A tryptophan sits among helix-borne phenylalanines and charged side chains at one surface site of a bacterial VapC toxin family PIN domain ribonuclease. That protein was the target here, and the binder was a helical minibinder of 64 residues.

Target sequence: MTENTFVDTNIFVYFRDSADESKQTIASECLSKLWENKTGYISTQVLNEYFVTVTKKIRIPLSTSDAWSDIEELEKWNPVNMNFDLLKTAYQAISTYSLSWWDALIIAAANVCGCKSILSEDFSTEKDYFGIKVINPFVS

Starting binder: MTERERNMKWLMYLARMVMKVASEEDKREFVRQMREIVEEYGDIDVIIKKGQNLAMRFLFRAGR

Every structure and change in binding below was computed, not measured. Each design was made from the parent, meaning the best binder so far, and its mutations were kept only if they improved on it.

## Design 1: F60Y

Binder F60, on helix 3, lay against target F12, F15, W35, D70 and L74, with a backbone hydrogen bond to W77. Introduced into this binder, F60Y was predicted to impair binding severely. No reliable pose emerged, so contacts could not explain the cost of the added hydroxyl.

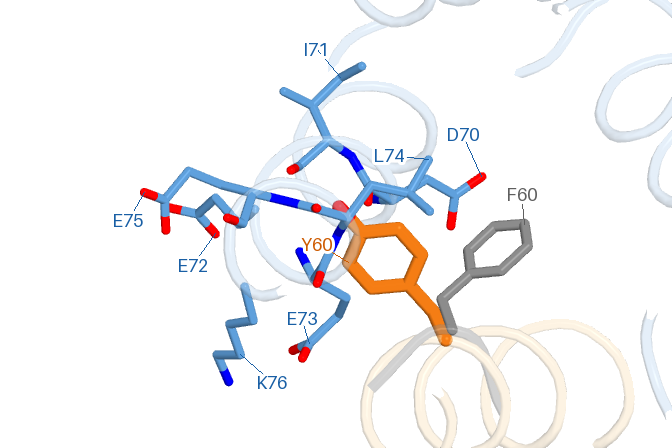
F60Y overlaid on the parent's pose near target D70, E73 and L74, with the old side chain gray, the new one orange and target residues blue. These views use one predicted model apiece and draw its polar contacts as dashes; the text follows the consensus of the predictions, so the two can differ.

## Design 2: R61N and R64W

Binder R61, on helix 3, formed a salt bridge with target E73, while loop residue R64 touched target K76 and W77 and hydrogen-bonded to the K38 and G40 backbone. When R61N and R64W were introduced, the modelled complex was far weaker. Its geometry was uncertain, but losing the arginines' polar contacts may have contributed.

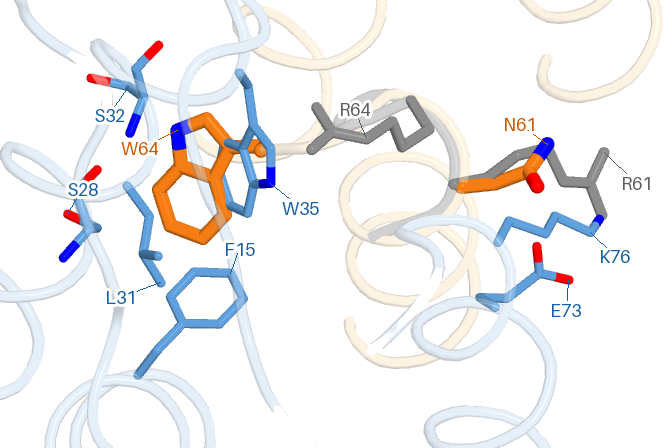
R61N and R64W overlaid on the parent's pose, with target W35, E73 and K76.

## Design 3: R57E and L59S

On binder helix 3, R57 rested on target S69, and L59 met target W35 through packing and a backbone hydrogen bond. With R57E and L59S in place, predicted binding fell steeply. The binder had no dependable placement. Glutamate may have been repelled by target D66 and D70, and serine would cover less of the tryptophan.

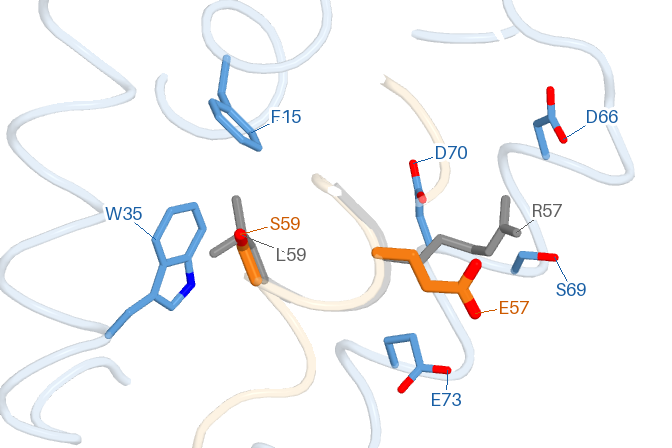
R57E and L59S superimposed on the parent's pose, with target W35, D66, S69 and D70.

## Design 4: M17S and R57T

Binder M17, on helix 1, touched target S32 and W35, while R57 touched target S69. The M17S/R57T variant seemed, in the prediction, to bind less strongly than the parent. Its pose was unresolved, though both mutations shortened long side chains and plausibly gave up packing.

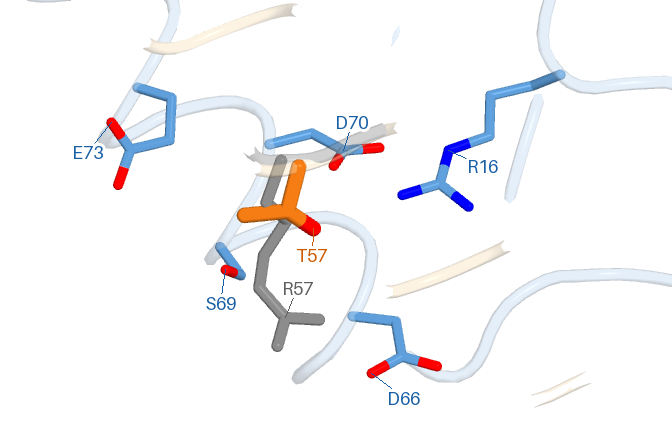
R57T near target D66, S69 and D70.

## Design 5: Y13K and F60Y

Binder Y13, on helix 1, leaned on target S28 and hydrogen-bonded to it, and F60 occupied the pocket lined by target F12, F15 and W35. Together, Y13K and F60Y improved predicted binding, and this design became the parent.

Y60 kept the phenylalanine's contacts and added packing and a hydrogen bond with target Y50. K13 only grazed target T25, S28 and E29, and binder M17 moved from target S32 to S28. The new hydrogen bond may have helped, but F60Y alone had fared very badly. Any benefit from tyrosine apparently depended on K13, for reasons the contacts did not reveal.

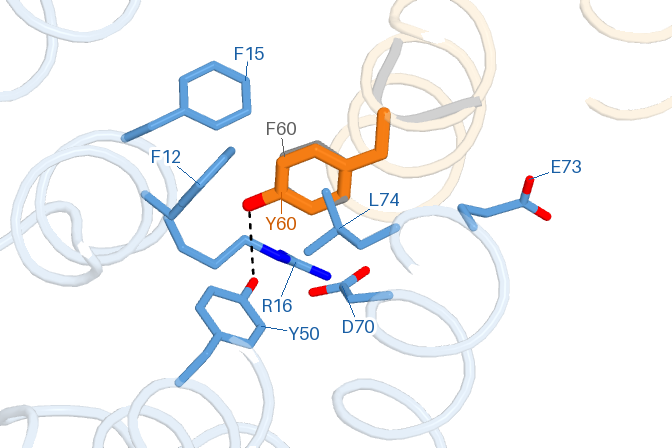
F60Y among target F12, F15, Y50 and L74.

## Design 6: Y60A

Binder Y60 now filled the aromatic pocket and reached target Y50. When Y60A was introduced, the computed complex was weaker. Alanine touched only target K76, and the binder shifted, with its W10 leaving target Q24 and S28 for R16. A large ring at position 60 probably helped hold the helices in register.

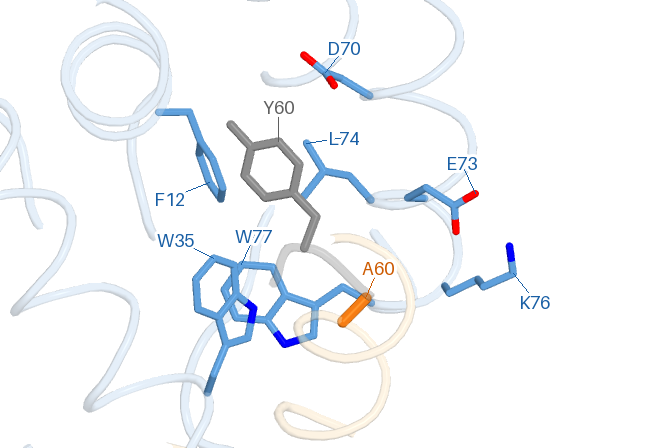
Y60A with target F12, W35, L74 and K76.

## Design 7: W10R

Binder W10, on helix 1, covered target F15, Q24 and S28. With W10R in place, predicted binding fell. Arginine hydrogen-bonded to Q24 and the F15 backbone but no longer packed against F15 or S28, and binder Y60 lost contact with target W35. The new polar bonds apparently could not replace the broad indole surface.

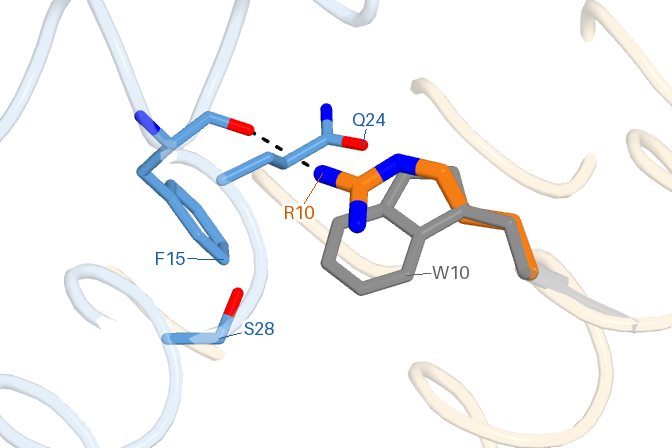
W10R beside target F15, Q24 and S28.

## Design 8: R57I and A62L

On binder helix 3, R57 contacted target S69, and A62 made a backbone hydrogen bond to target K38. The R57I/A62L variant was predicted to bind far less strongly than the parent. No trustworthy pose was found. Isoleucine may have suited the polar patch poorly, or leucine may have crowded the helix end.

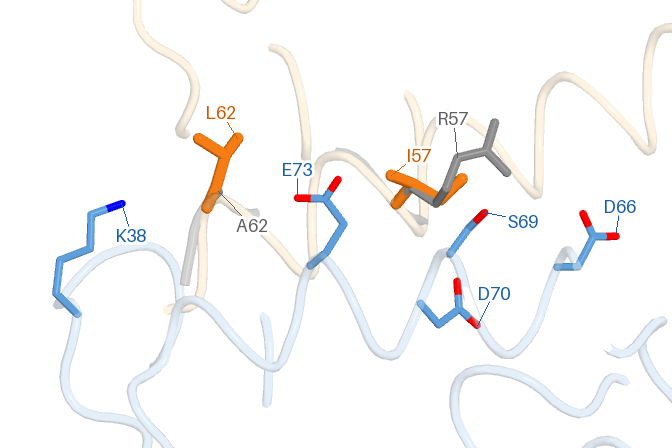
R57I and A62L overlaid on the parent's pose, with target K38, D66 and S69.

## Design 9: R28E

Binder R28, on helix 2, had no lasting contact with the target. In this binder, R28E had essentially no effect on predicted binding and was not kept. Glutamate found no steady partner either, which probably explained why the charge reversal was tolerated.

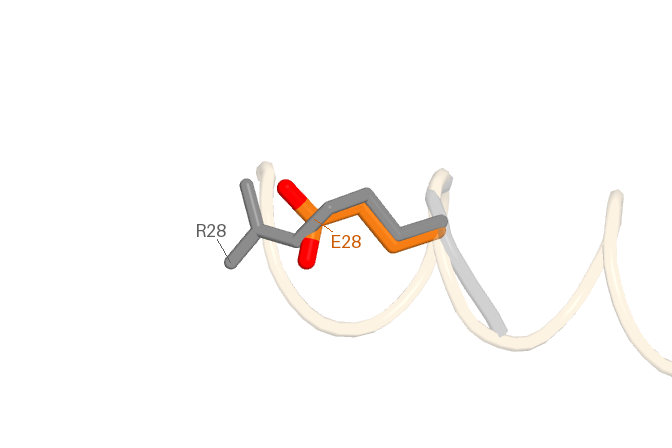
R28E, with no target residue near enough to draw.

## Design 10: W10S and G63Y

Binder W10 lay across target F15, Q24 and S28, while G63, at the end of helix 3, brushed target W35, K38 and W77. When W10S and G63Y were introduced, the modelled complex was much weaker. Its arrangement was uncertain, and either the lost indole or the bulk replacing glycine could have been responsible.

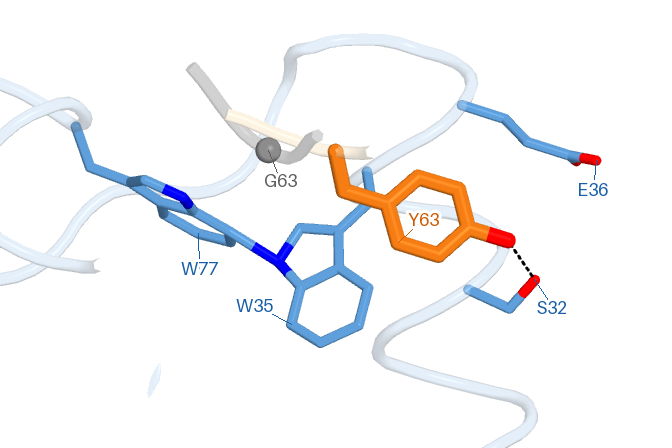
G63Y near target W35, E36 and W77.

## Design 11: M56Q and R64E

Binder M56, on helix 3, sat against target F15 and R16, and R64 against target K76. With M56Q and R64E in place, computed binding dropped sharply. No clear pose remained. A polar amide beside F15 was one possible cause, and charge reversal at the binder's tail another.

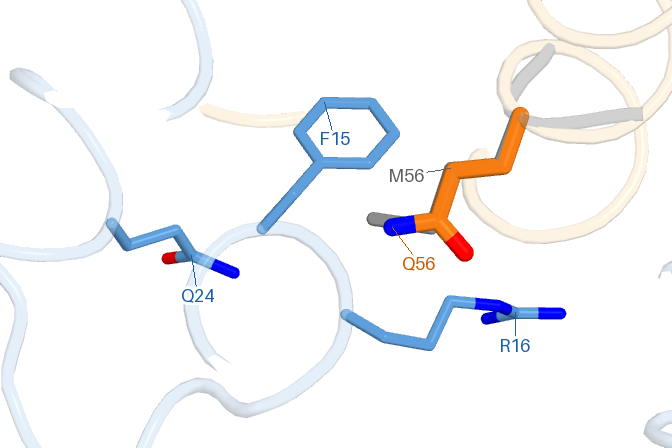
M56Q superimposed on the parent's pose beside target F15 and R16.

## Design 12: V21D and R61K

Binder V21, on helix 1, touched target W35 and E36, and R61 paired with target E73. The V21D/R61K variant appeared in the model to bind much less strongly than the parent. It could not be placed reliably. Lysine preserved the positive charge, so aspartate beside a tryptophan and a glutamate was the likelier problem, although neither mutation was tested alone.

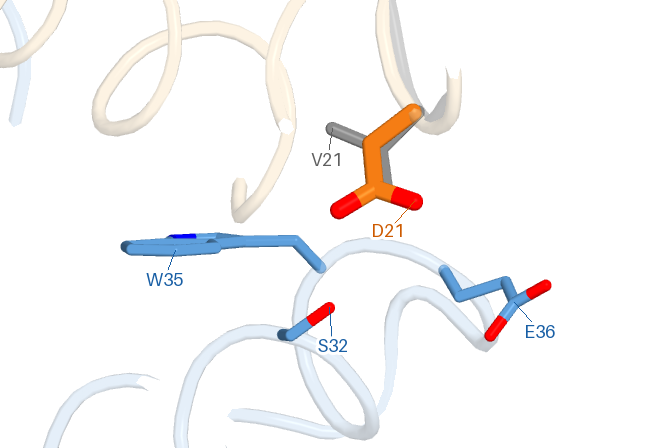
V21D overlaid on the parent's pose near target S32, W35 and E36.

## Design 13: M56Y

Binder M56 contacted target F15 and R16 through packing alone. Introduced into the parent, M56Y improved predicted binding, and it was carried forward with Y13K and F60Y.

Tyrosine kept both contacts and added a hydrogen bond to the F15 backbone. Binder M17 also gained target F15 and S32, while binder W10 and V21 lost target S28 and E36, respectively. Tyrosine likely suited this spot because its ring offered a flat packing surface while its hydroxyl reached the main chain.

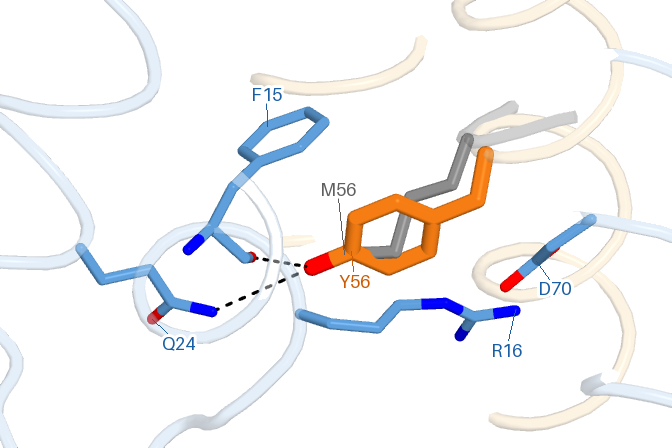
M56Y beside target F15, R16 and Q24.

## Design 14: R61A

Binder R61 formed its salt bridge with target E73 close to the like-charged target K76. When R61A was introduced, the predicted complex was weaker. Alanine still touched E73 but could not pair with it, suggesting that the salt bridge had outweighed any repulsion from K76.

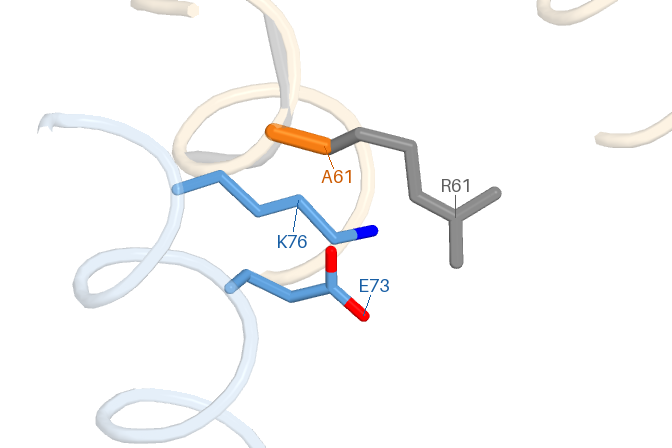
R61A with target E73 and K76.

## Design 15: L14F and Y56F

Binder L14, on helix 1, touched target F15, and Y56 lay on target F15 and R16, hydrogen-bonded to the F15 backbone. With L14F and Y56F in place, modelled binding fell.

F56 retained the packing without the hydrogen bond. Binder F14 touched target F15 and Q24, and binder L59 gained F15, but W10 and M17 lost it. The missing hydroxyl, crowding by the larger residue at 14, or both may have been to blame.

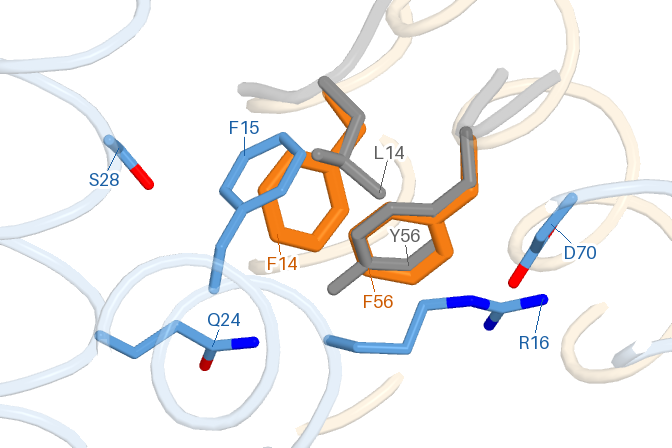
L14F and Y56F around target F15, R16 and Q24.

## Design 16: K13E and A62D

In this parent, binder K13 hydrogen-bonded to target S28, and the A62 backbone to target K38. The K13E/A62D variant was expected to bind far less strongly than the parent. No convincing pose emerged, but added negative charge plausibly suited this carboxylate-rich surface poorly.

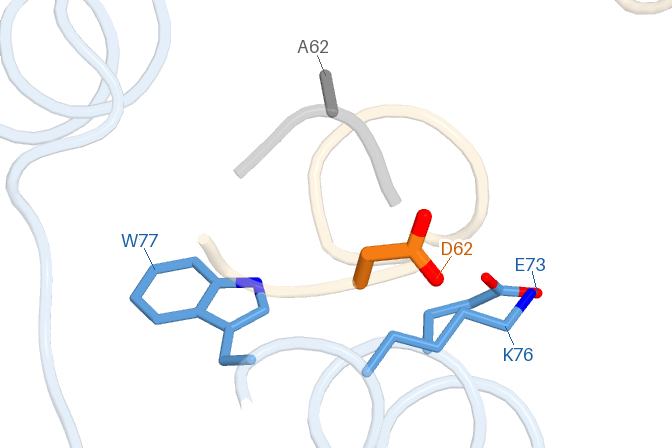
A62D overlaid on the parent's pose near target E73, K76 and W77.

## Design 17: R57I and R61S

Binder R57 rested on target S69, and R61 paired with target E73. Introduced together, R57I and R61S greatly impaired predicted binding. The pose was uncertain. Losing the salt bridge probably contributed, as with R61A, while the share due to R57I remained unknown.

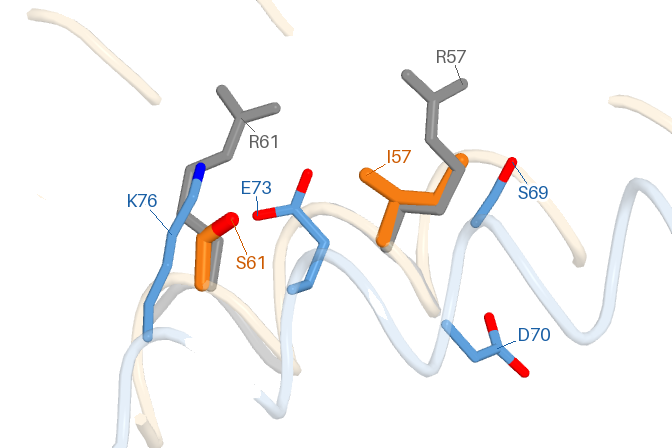
R57I and R61S superimposed on the parent's pose, with target S69, D70 and E73.

## What the predictions favored

The best binder was design 13, carrying Y13K, M56Y and F60Y. It had a confidently modelled interface and was predicted to bind far better than the starting design.

Final binder: MTERERNMKWLMKLARMVMKVASEEDKREFVRQMREIVEEYGDIDVIIKKGQNLAYRFLYRAGR

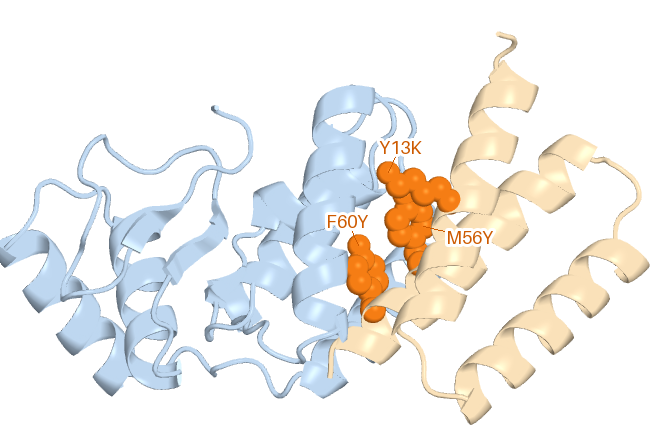
The final complex, with the target pale blue, the binder pale orange and the side chains changed by Y13K, M56Y and F60Y as orange spheres.

The predictions favored large aromatic side chains around target F15: tryptophan at binder position 10, tyrosine at 56 to reach the backbone, and a ring at 60 to fill the pocket. Tyrosine at 60 was favored only alongside lysine at 13, so those mutations are best treated as a pair. Nonpolar binder M17, V21 and L59 covered target W35, though none was mutated alone.

Around that core, the predictions favored arginine at binder position 61 to pair with target E73. Paired mutations gave weaker evidence for keeping arginines at 57 and 64 and small residues at 62 and 63. The changes to avoid were removing the aromatic anchors or the salt bridge and, more tentatively, putting polar residues against target W35 or new acidic residues on the binding face.